Researcher: The target is a TonB C-terminal domain-containing protein from Sphaerotilaceae: MFERNKGAIYALYNRALREDPSLQGKVVLELKIAPAGDVVGVRIVSSELHASELEGKLLARVRQFDFGAKDVEQMVVSWPVDFLPS

The starting antibody Fv, numbered sequentially along each chain, is: VH: EVQLLESGGGVVQPGGSLRLSCAASGFTFSSYEMNWVRQAPGRGLEWVSAISDDGRYTYYADSVKGRFTISRDNSKNTLYLQMNSLRAEDTAVYYCAKDSFSDDDPSTESGFDYWGQGTLVTVSS VL: DIVMTQSPLSLPVTPGEPASISCRSSQSVVNRHGVMFIDWYLQKPGQSPQLLIYLGSNRYSGVPDRFSGSGSGTDFTLKISRVEAEDVGVYYCMQTFQVPLTFGQGTRLEIK

Predicted complex (target, then binder):
Amino acid sequence: MFERNKGAIYALYNRALREDPSLQGKVVLELKIAPAGDVVGVRIVSSELHASELEGKLLARVRQFDFGAKDVEQMVVSWPVDFLPS
Amino acid sequence: EVQLLESGGGVVQPGGSLRLSCAASGFTFSSYEMNWVRQAPGRGLEWVSAISDDGRYTYYADSVKGRFTISRDNSKNTLYLQMNSLRAEDTAVYYCAKDSFSDDDPSTESGFDYWGQGTLVTVSS
Amino acid sequence: DIVMTQSPLSLPVTPGEPASISCRSSQSVVNRHGVMFIDWYLQKPGQSPQLLIYLGSNRYSGVPDRFSGSGSGTDFTLKISRVEAEDVGVYYCMQTFQVPLTFGQGTRLEIK
Repeated sequence: MFERNKGAIYALYNRALREDPSLQGKVVLELKIAPAGDVVGVRIVSSELHASELEGKLLARVRQFDFGAKDVEQMVVSWPVDFLPS
Repeated sequence: EVQLLESGGGVVQPGGSLRLSCAASGFTFSSYEMNWVRQAPGRGLEWVSAISDDGRYTYYADSVKGRFTISRDNSKNTLYLQMNSLRAEDTAVYYCAKDSFSDDDPSTESGFDYWGQGTLVTVSS
Repeated sequence: DIVMTQSPLSLPVTPGEPASISCRSSQSVVNRHGVMFIDWYLQKPGQSPQLLIYLGSNRYSGVPDRFSGSGSGTDFTLKISRVEAEDVGVYYCMQTFQVPLTFGQGTRLEIK
């Protein structure tokens, strides 16, 4: 589910590193995914980034994800994301 | 339809200056990072400079640092490259290139998706 | 600076046959999560460059599925499964891992 979307997340992080090379840490996201596959809610459960601007951009990015239609009710999933400079 | 149109190229002596412009239309200019890429006659592509969507961050190739300044005017949808202390090796076609990635308009695509047709800068005595 | 080295520099191909273009980086441009920070561009004769592949393996909108990108670590490949006449031009890889962004020197694909 998340493998196809990691490029967008790490492209965002890689761009942010150009501005602030000290950015690193783990972030746990909680996503609410509608039966159609669109994200209807996202929040940060925990974050080590200490970077509210990057955290806001991350939420906005994930909010646009599309996981494809499922024949199920709304899902709530946890997504741990690891941000380490290469 | 996305369009990028460079202008301001010409012939200049070594040590001279030129200012290039790139007029943008067909997209929300202020949402995207912009780039200059050059190509010397008969040669490959060389990335020159980039500027963030709001203009706060600028980046340069080592070959042009201290001599070139990238800037943008988001109210005029225009990208600029001020080129000072020009040298013969700066002779090239200069392309304006749009980055497709945007953190303000989070599409899933990346890379330089639109390029202008280029403007020729010739530095010769 | 990350140096990008392409091979071959010239690639004559019979129409309908496959082609493979290699690009090597002087240091890794793949992050620890497997995201490849490589774009591929085609510059057709007399034209501006056009994007083919971004983030190593993703085809840009409208790019035919005969184009594919792959790689790992420092070694990257663009493949064309069946070369067509309109594929003639110079192919460039570019790393987007860090500034300054850097291109390979180009691979000229020709129909023989």

Modeller: All structures and binding effects here come from prediction, not laboratory measurement.

Researcher: In the binder's heavy (HC) and light (LC) chains, HC Arg56 and Asp99 form salt bridges with target Glu53 and Arg15, and LC Phe37 lies against target Tyr10, Ala11 and Asn14. Characterise the effect of HC R56T and D99Y with LC F37Q.

Modeller: Very unfavourable: predicted binding suffers greatly. The mutant cannot be placed reliably, perhaps because two charge pairs and an aromatic contact go together.

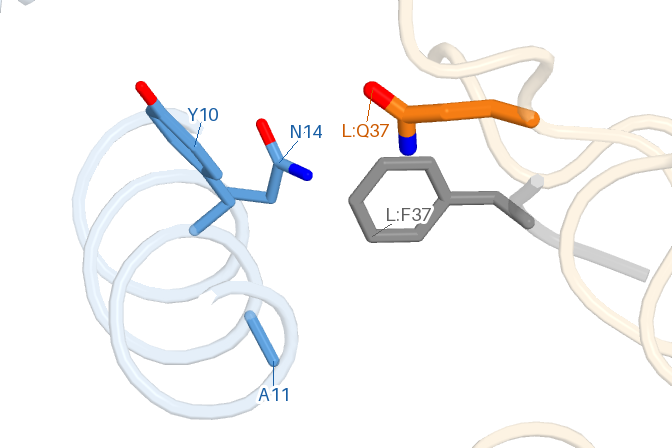
LC F37Q, with the old side chain gray, the new orange, and target Tyr10, Ala11 and Asn14 blue. These views use one predicted model apiece and draw its polar contacts as dashes; the text counts only contacts that most of the models share.

Researcher: HC Tyr59 touches target Arg18, HC Pro106 meets target Arg61 and Gln64, and HC Thr108 grazes that Arg61. Do HC Y59R, P106Y and T108W improve or worsen binding?

Modeller: They worsen predicted binding greatly. HC Arg59 hydrogen-bonds to target Arg18's backbone, and the new rings reach target Ala60, Gln64 and Ala8. These contacts don't explain the loss.

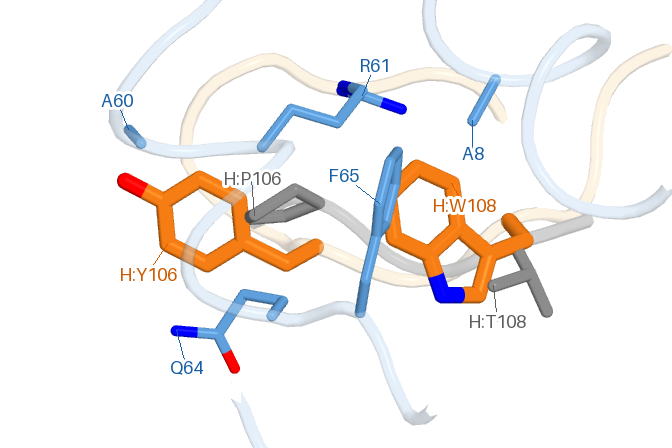
HC T108W and P106Y near target Ala8, Ala60 and Gln64.

Researcher: HC Asp103 pairs with target Lys57, and HC Ser107's backbone bonds to target Arg61. LC Arg32 touches target Leu84, and LC Val35 target Lys6, Gly7 and Tyr10. Are HC D103V and S107L with LC R32F and V35R an improvement?

Modeller: No, a large predicted step backward, with no dependable structure to explain it.

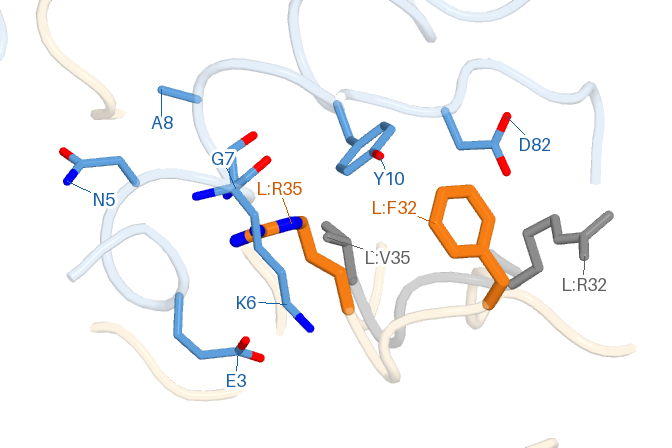
LC R32F and V35R overlaid on the earlier pose, near target Lys6, Gly7 and Tyr10.

Researcher: HC Tyr57 touches target Glu19, HC Asp99 pairs with target Arg15, and LC Leu55 covers target Gly7 and Ala11. Rate HC Y57I and D99E with LC L55F for affinity.

Modeller: Negative, by prediction. All three keep their partners, so the cause is unclear.

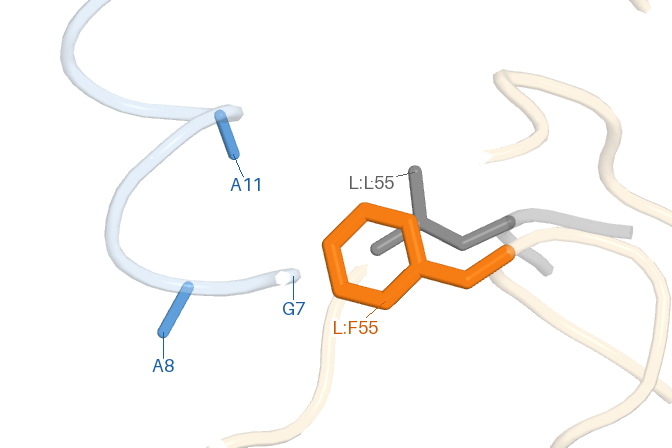
LC L55F beside target Gly7 and Ala11.

Researcher: HC Asp103 pairs with target Lys57, HC Asp104 has no lasting partner, and HC Thr108 grazes target Arg61. Characterise HC D103V, D104T and T108N.

Modeller: Favourable: predicted binding improves, making this the running best. HC Val103 rests on target Lys57 and Ala60, while HC Thr104 brushes target Gln64. HC Asn108 meets target Ala8 and Phe65 and hydrogen-bonds to Arg61. Together these may outweigh the lost salt bridge.

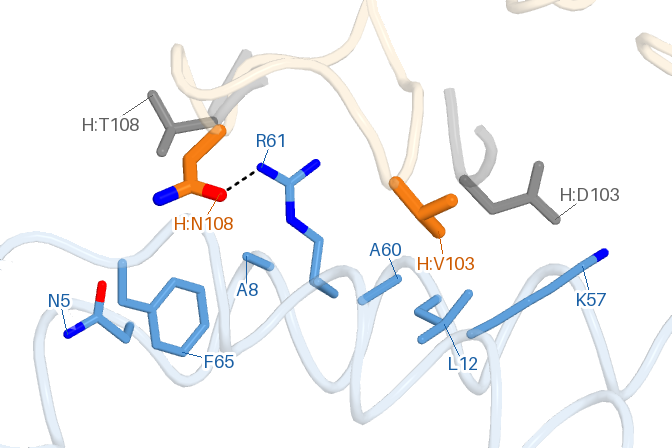
HC T108N and D103V among target Ala8, Lys57, Ala60 and Arg61.

Researcher: HC Tyr57 touches target Glu19, HC Val103 target Lys57 and Ala60, and LC Phe37 target Ala11 and Asn14. Do HC Y57K and V103R with LC F37L help or hurt?

Modeller: They hurt predicted binding badly. HC Arg103 pairs with target Glu53, but LC Leu37 misses target Ala11, and hydrogen bonds to target Arg61 disappear, probably costing more than the new pair gives.

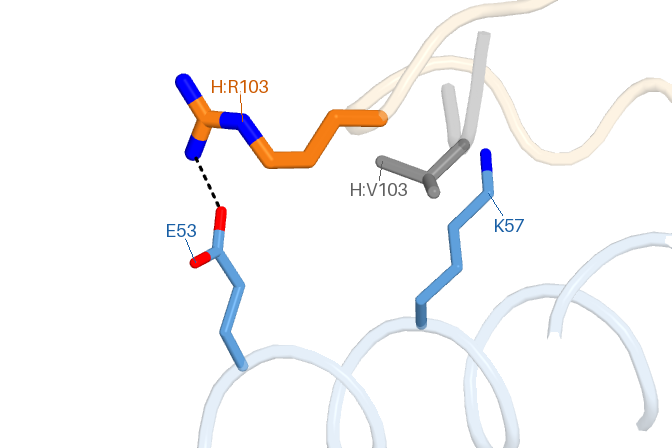
HC V103R near target Glu53 and Lys57, with the old binder overlaid on the new pose.

Researcher: LC His33 hydrogen-bonds to target Lys6, Tyr10, Asp82 and Leu84. LC Arg32 touches target Leu84, LC Leu55 target Gly7, and HC Val103 target Lys57 and Ala60. Does HC V103M with LC R32K, H33M and L55I beat the running best?

Modeller: No, it is predicted far weaker, with no reliable placement. Losing histidine's polar ring may contribute.

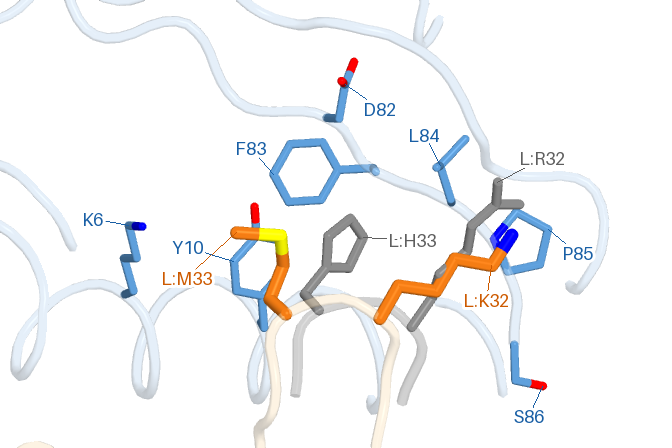
LC H33M and R32K near target Tyr10, Asp82 and Leu84.

Researcher: HC Arg56 pairs with target Glu53 but lies near the like-charged Lys57, HC Pro106 grazes target Gln64, and LC His33 holds that same network. Rate HC R56M and P106W with LC H33F.

Modeller: Strongly negative in prediction, and the geometry is uncertain. Phenylalanine keeps a ring without histidine's hydrogen-bonding nitrogens, which is one possible cause.

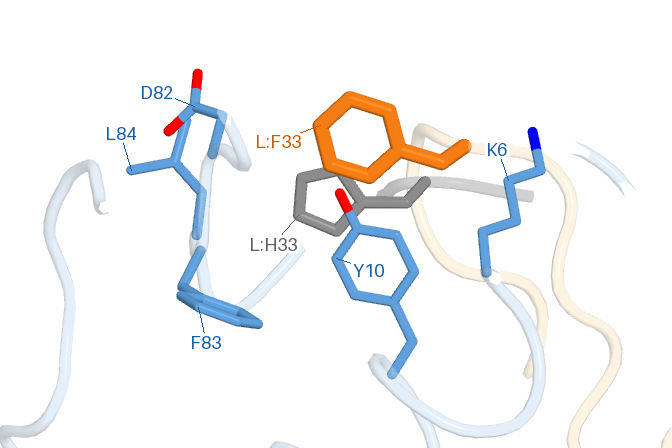
LC H33F beside target Tyr10, Asp82 and Leu84.

Researcher: HC Tyr59 touches target Arg18 and hydrogen-bonds to Glu19, LC Phe37 meets target Ala11 and Asn14, and LC Leu101 brushes target Arg18. Characterise HC Y59F with LC F37Y and L101G.

Modeller: Very unfavourable: modelled binding suffers greatly, and no trustworthy complex emerges. A removed hydroxyl, an added one or glycine's flexibility could each matter.

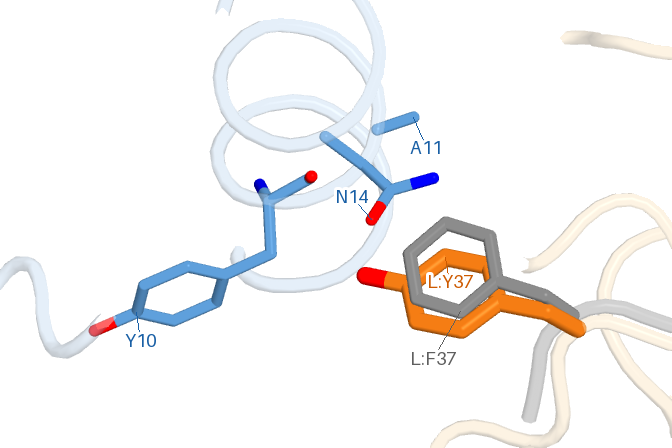
LC F37Y overlaid on the earlier pose, beside target Tyr10, Ala11 and Asn14.

Researcher: HC Asp105's backbone bonds to target Arg61, HC Pro106 and Ser110 graze target Gln64 and Arg15 respectively, and LC Gln98 lacks a regular partner. Do HC D105S, P106S and S110L with LC Q98K improve or worsen binding?

Modeller: They improve predicted binding and are carried forward. HC Ser105 keeps the backbone bond, HC Ser106 settles against target Gln64, and HC Leu110 covers target Ala11, while LC Lys98 stays unengaged. A more pliable loop with added hydrophobic contact may explain it.

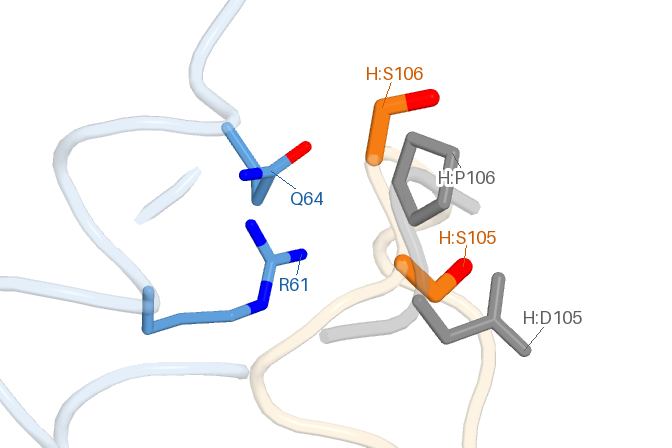
HC D105S and P106S beside target Arg61 and Gln64.

Researcher: Backbone bonds link HC Ser105 to target Arg61, and LC Thr96 and Phe97 to target Asn14. LC Val35 touches target Lys6 and Tyr10. Is HC S105L with LC V35P, T96S and F97W an improvement?

Modeller: No, a large computed step backward. LC Trp97 reaches target Pro85 and LC Ser96 switches to target Arg18, but HC Leu105 loses its bond and LC His33 releases target Tyr10, plausibly loosening the interface.

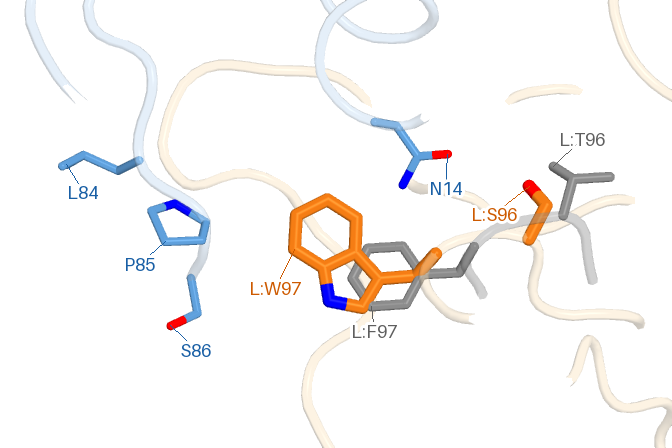
LC F97W and T96S near target Asn14 and Pro85.

Researcher: HC Asp99 pairs with target Arg15, HC Ser106 touches target Gln64, and HC Ser107's backbone bonds to target Arg61. Rate HC D99Q, S106T and S107T.

Modeller: Most likely null for predicted affinity, so the running best stays. HC Thr107 keeps the backbone bond, while the other two only skim the target. That salt bridge appears dispensable here.

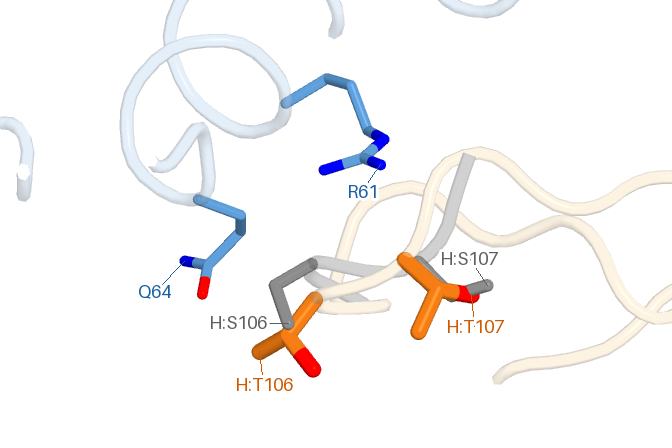
HC S106T and S107T beside target Arg61 and Gln64.

Researcher: HC Phe101 lies on target Ala8, Leu12 and Arg15, and LC Arg32 on target Leu84 and Ser86. LC Ile38 makes no lasting contact. Characterise HC F101L with LC R32K and I38L.

Modeller: Favourable: predicted binding improves, and all three are kept. Their contacts persist, HC Leu101 adds target Ala11, and HC Val103 adds target Leu12 and Arg61. The smaller leucine may let the loop sit closer to the helices.

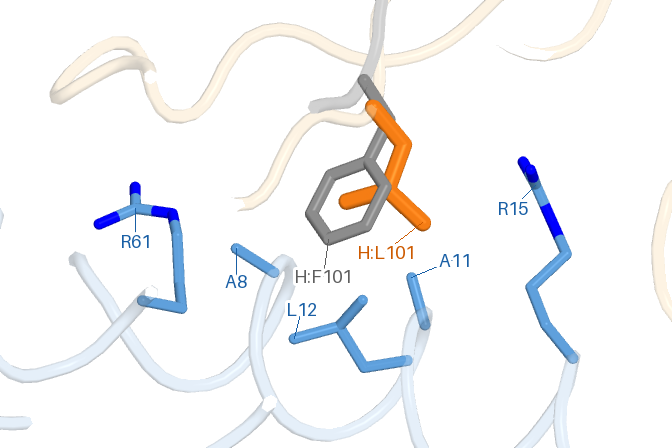
HC F101L against target Ala8, Ala11, Leu12 and Arg15.

Researcher: HC Tyr59 meets target Arg18 and Glu19, and LC Leu55 target Gly7. HC Asn108 hydrogen-bonds to target Arg4, Asn5 and Arg61, sharing the last with HC Ser105. Do HC Y59H, S105G and N108H with LC L55I improve or worsen binding?

Modeller: They worsen it in prediction. HC His59 bonds to target Glu19 but loses the packing, and the others make only glancing contact, suggesting a looser fit.

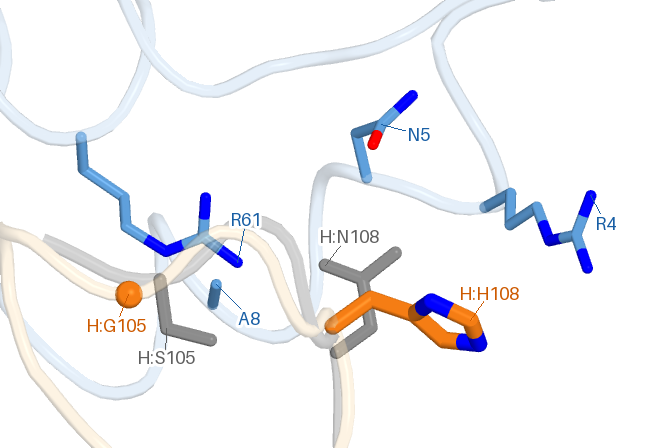
HC N108H and S105G near target Arg4, Asn5 and Arg61.

Researcher: HC Asn108 has those same bonds, while the backbones of HC Ser107 and LC Phe97 hold target Arg61 and Asn14. Are HC S107N and N108R with LC F97L an improvement?

Modeller: No, they are predicted on par and not kept. Both backbone bonds survive. HC Arg108 lies against target Arg4 and Asn5, perhaps offsetting charge repulsion and lost hydrogen bonds.

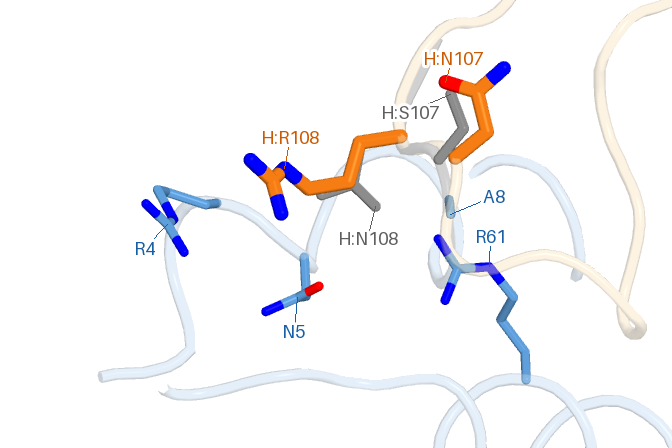
HC N108R and S107N near target Arg4, Asn5 and Arg61.

Researcher: HC Tyr59 and Asn108 have the partners just described, and LC Lys32 touches target Leu84 and Ser86. Rate HC Y59L and N108F with LC K32V.

Modeller: Negative for expected affinity. LC Val32 adds a backbone bond to target Ser86, but HC Leu59 loses target Glu19. HC Phe108 trades hydrogen bonds for packing that includes target Ala8 and Ala11, apparently displacing HC Leu101.

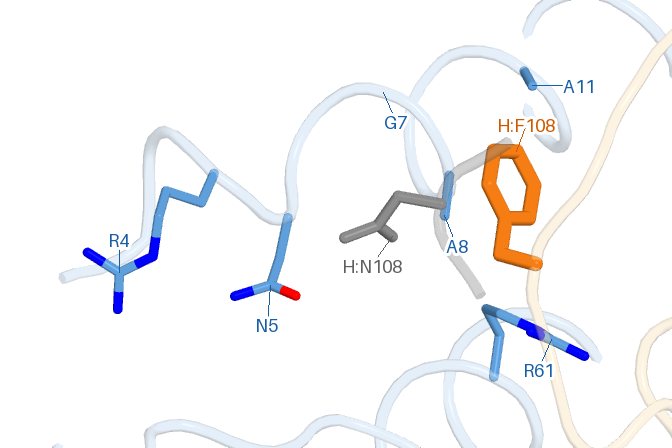
HC N108F among target Gly7, Ala8, Ala11 and Arg61.

Researcher: HC Glu33 pairs with target Arg15 and Arg18, LC Leu55 touches target Gly7, and LC Phe97's backbone bonds to target Asn14. Characterise HC E33K with LC L55R and F97W.

Modeller: Very unfavourable: predicted binding suffers greatly, leaving no credible arrangement. Lysine facing those arginines would probably be repelled, though its effect isn't isolated.

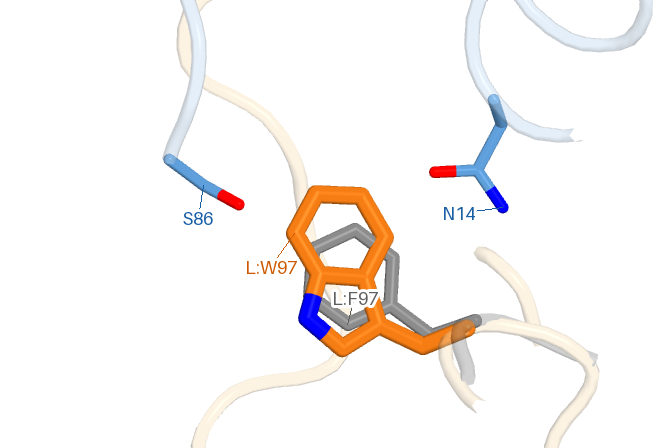
LC F97W overlaid on the earlier pose, near target Asn14 and Ser86.

Researcher: Which design is best overall?

Modeller: It carries HC F101L, D103V, D104T, D105S, P106S, T108N and S110L with LC R32K, I38L and Q98K, and is predicted to bind far better than the start: VH: EVQLLESGGGVVQPGGSLRLSCAASGFTFSSYEMNWVRQAPGRGLEWVSAISDDGRYTYYADSVKGRFTISRDNSKNTLYLQMNSLRAEDTAVYYCAKDSLSVTSSSNELGFDYWGQGTLVTVSS VL: DIVMTQSPLSLPVTPGEPASISCRSSQSVVNKHGVMFLDWYLQKPGQSPQLLIYLGSNRYSGVPDRFSGSGSGTDFTLKISRVEAEDVGVYYCMQTFKVPLTFGQGTRLEIK

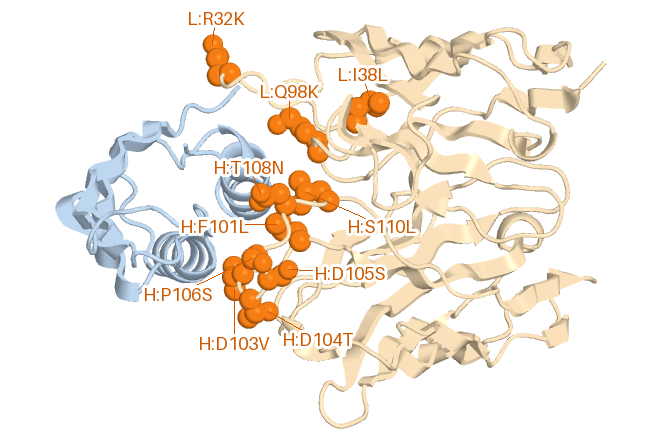
The final complex, with the target pale blue, the binder pale orange and changed side chains as orange spheres.

Researcher: What does this target want from a binder?

Modeller: The mutations come in groups, so individual roles are inferred. The predictions favour a less acidic third HC loop, with aliphatic HC Leu101, Val103 and Leu110 covering the target helices around Ala11, Leu12 and Ala60. Small polar residues suit HC 105 to 108, near target Arg61 and Gln64, although arginine is tolerated at HC 108.

They also favour keeping acidic HC Glu33 opposite target Arg15 and Arg18, HC Tyr59's ring and hydroxyl at target Arg18 and Glu19, LC His33's polar ring between target Tyr10 and Asp82, and LC Phe37's plain ring over target Ala11 and Asn14. Every mutant replacing one of these, or HC Arg56, HC Tyr57 or LC Leu55, is predicted weaker. So is every mutant with an aromatic ring at HC 106 or 108, which makes those the changes to avoid.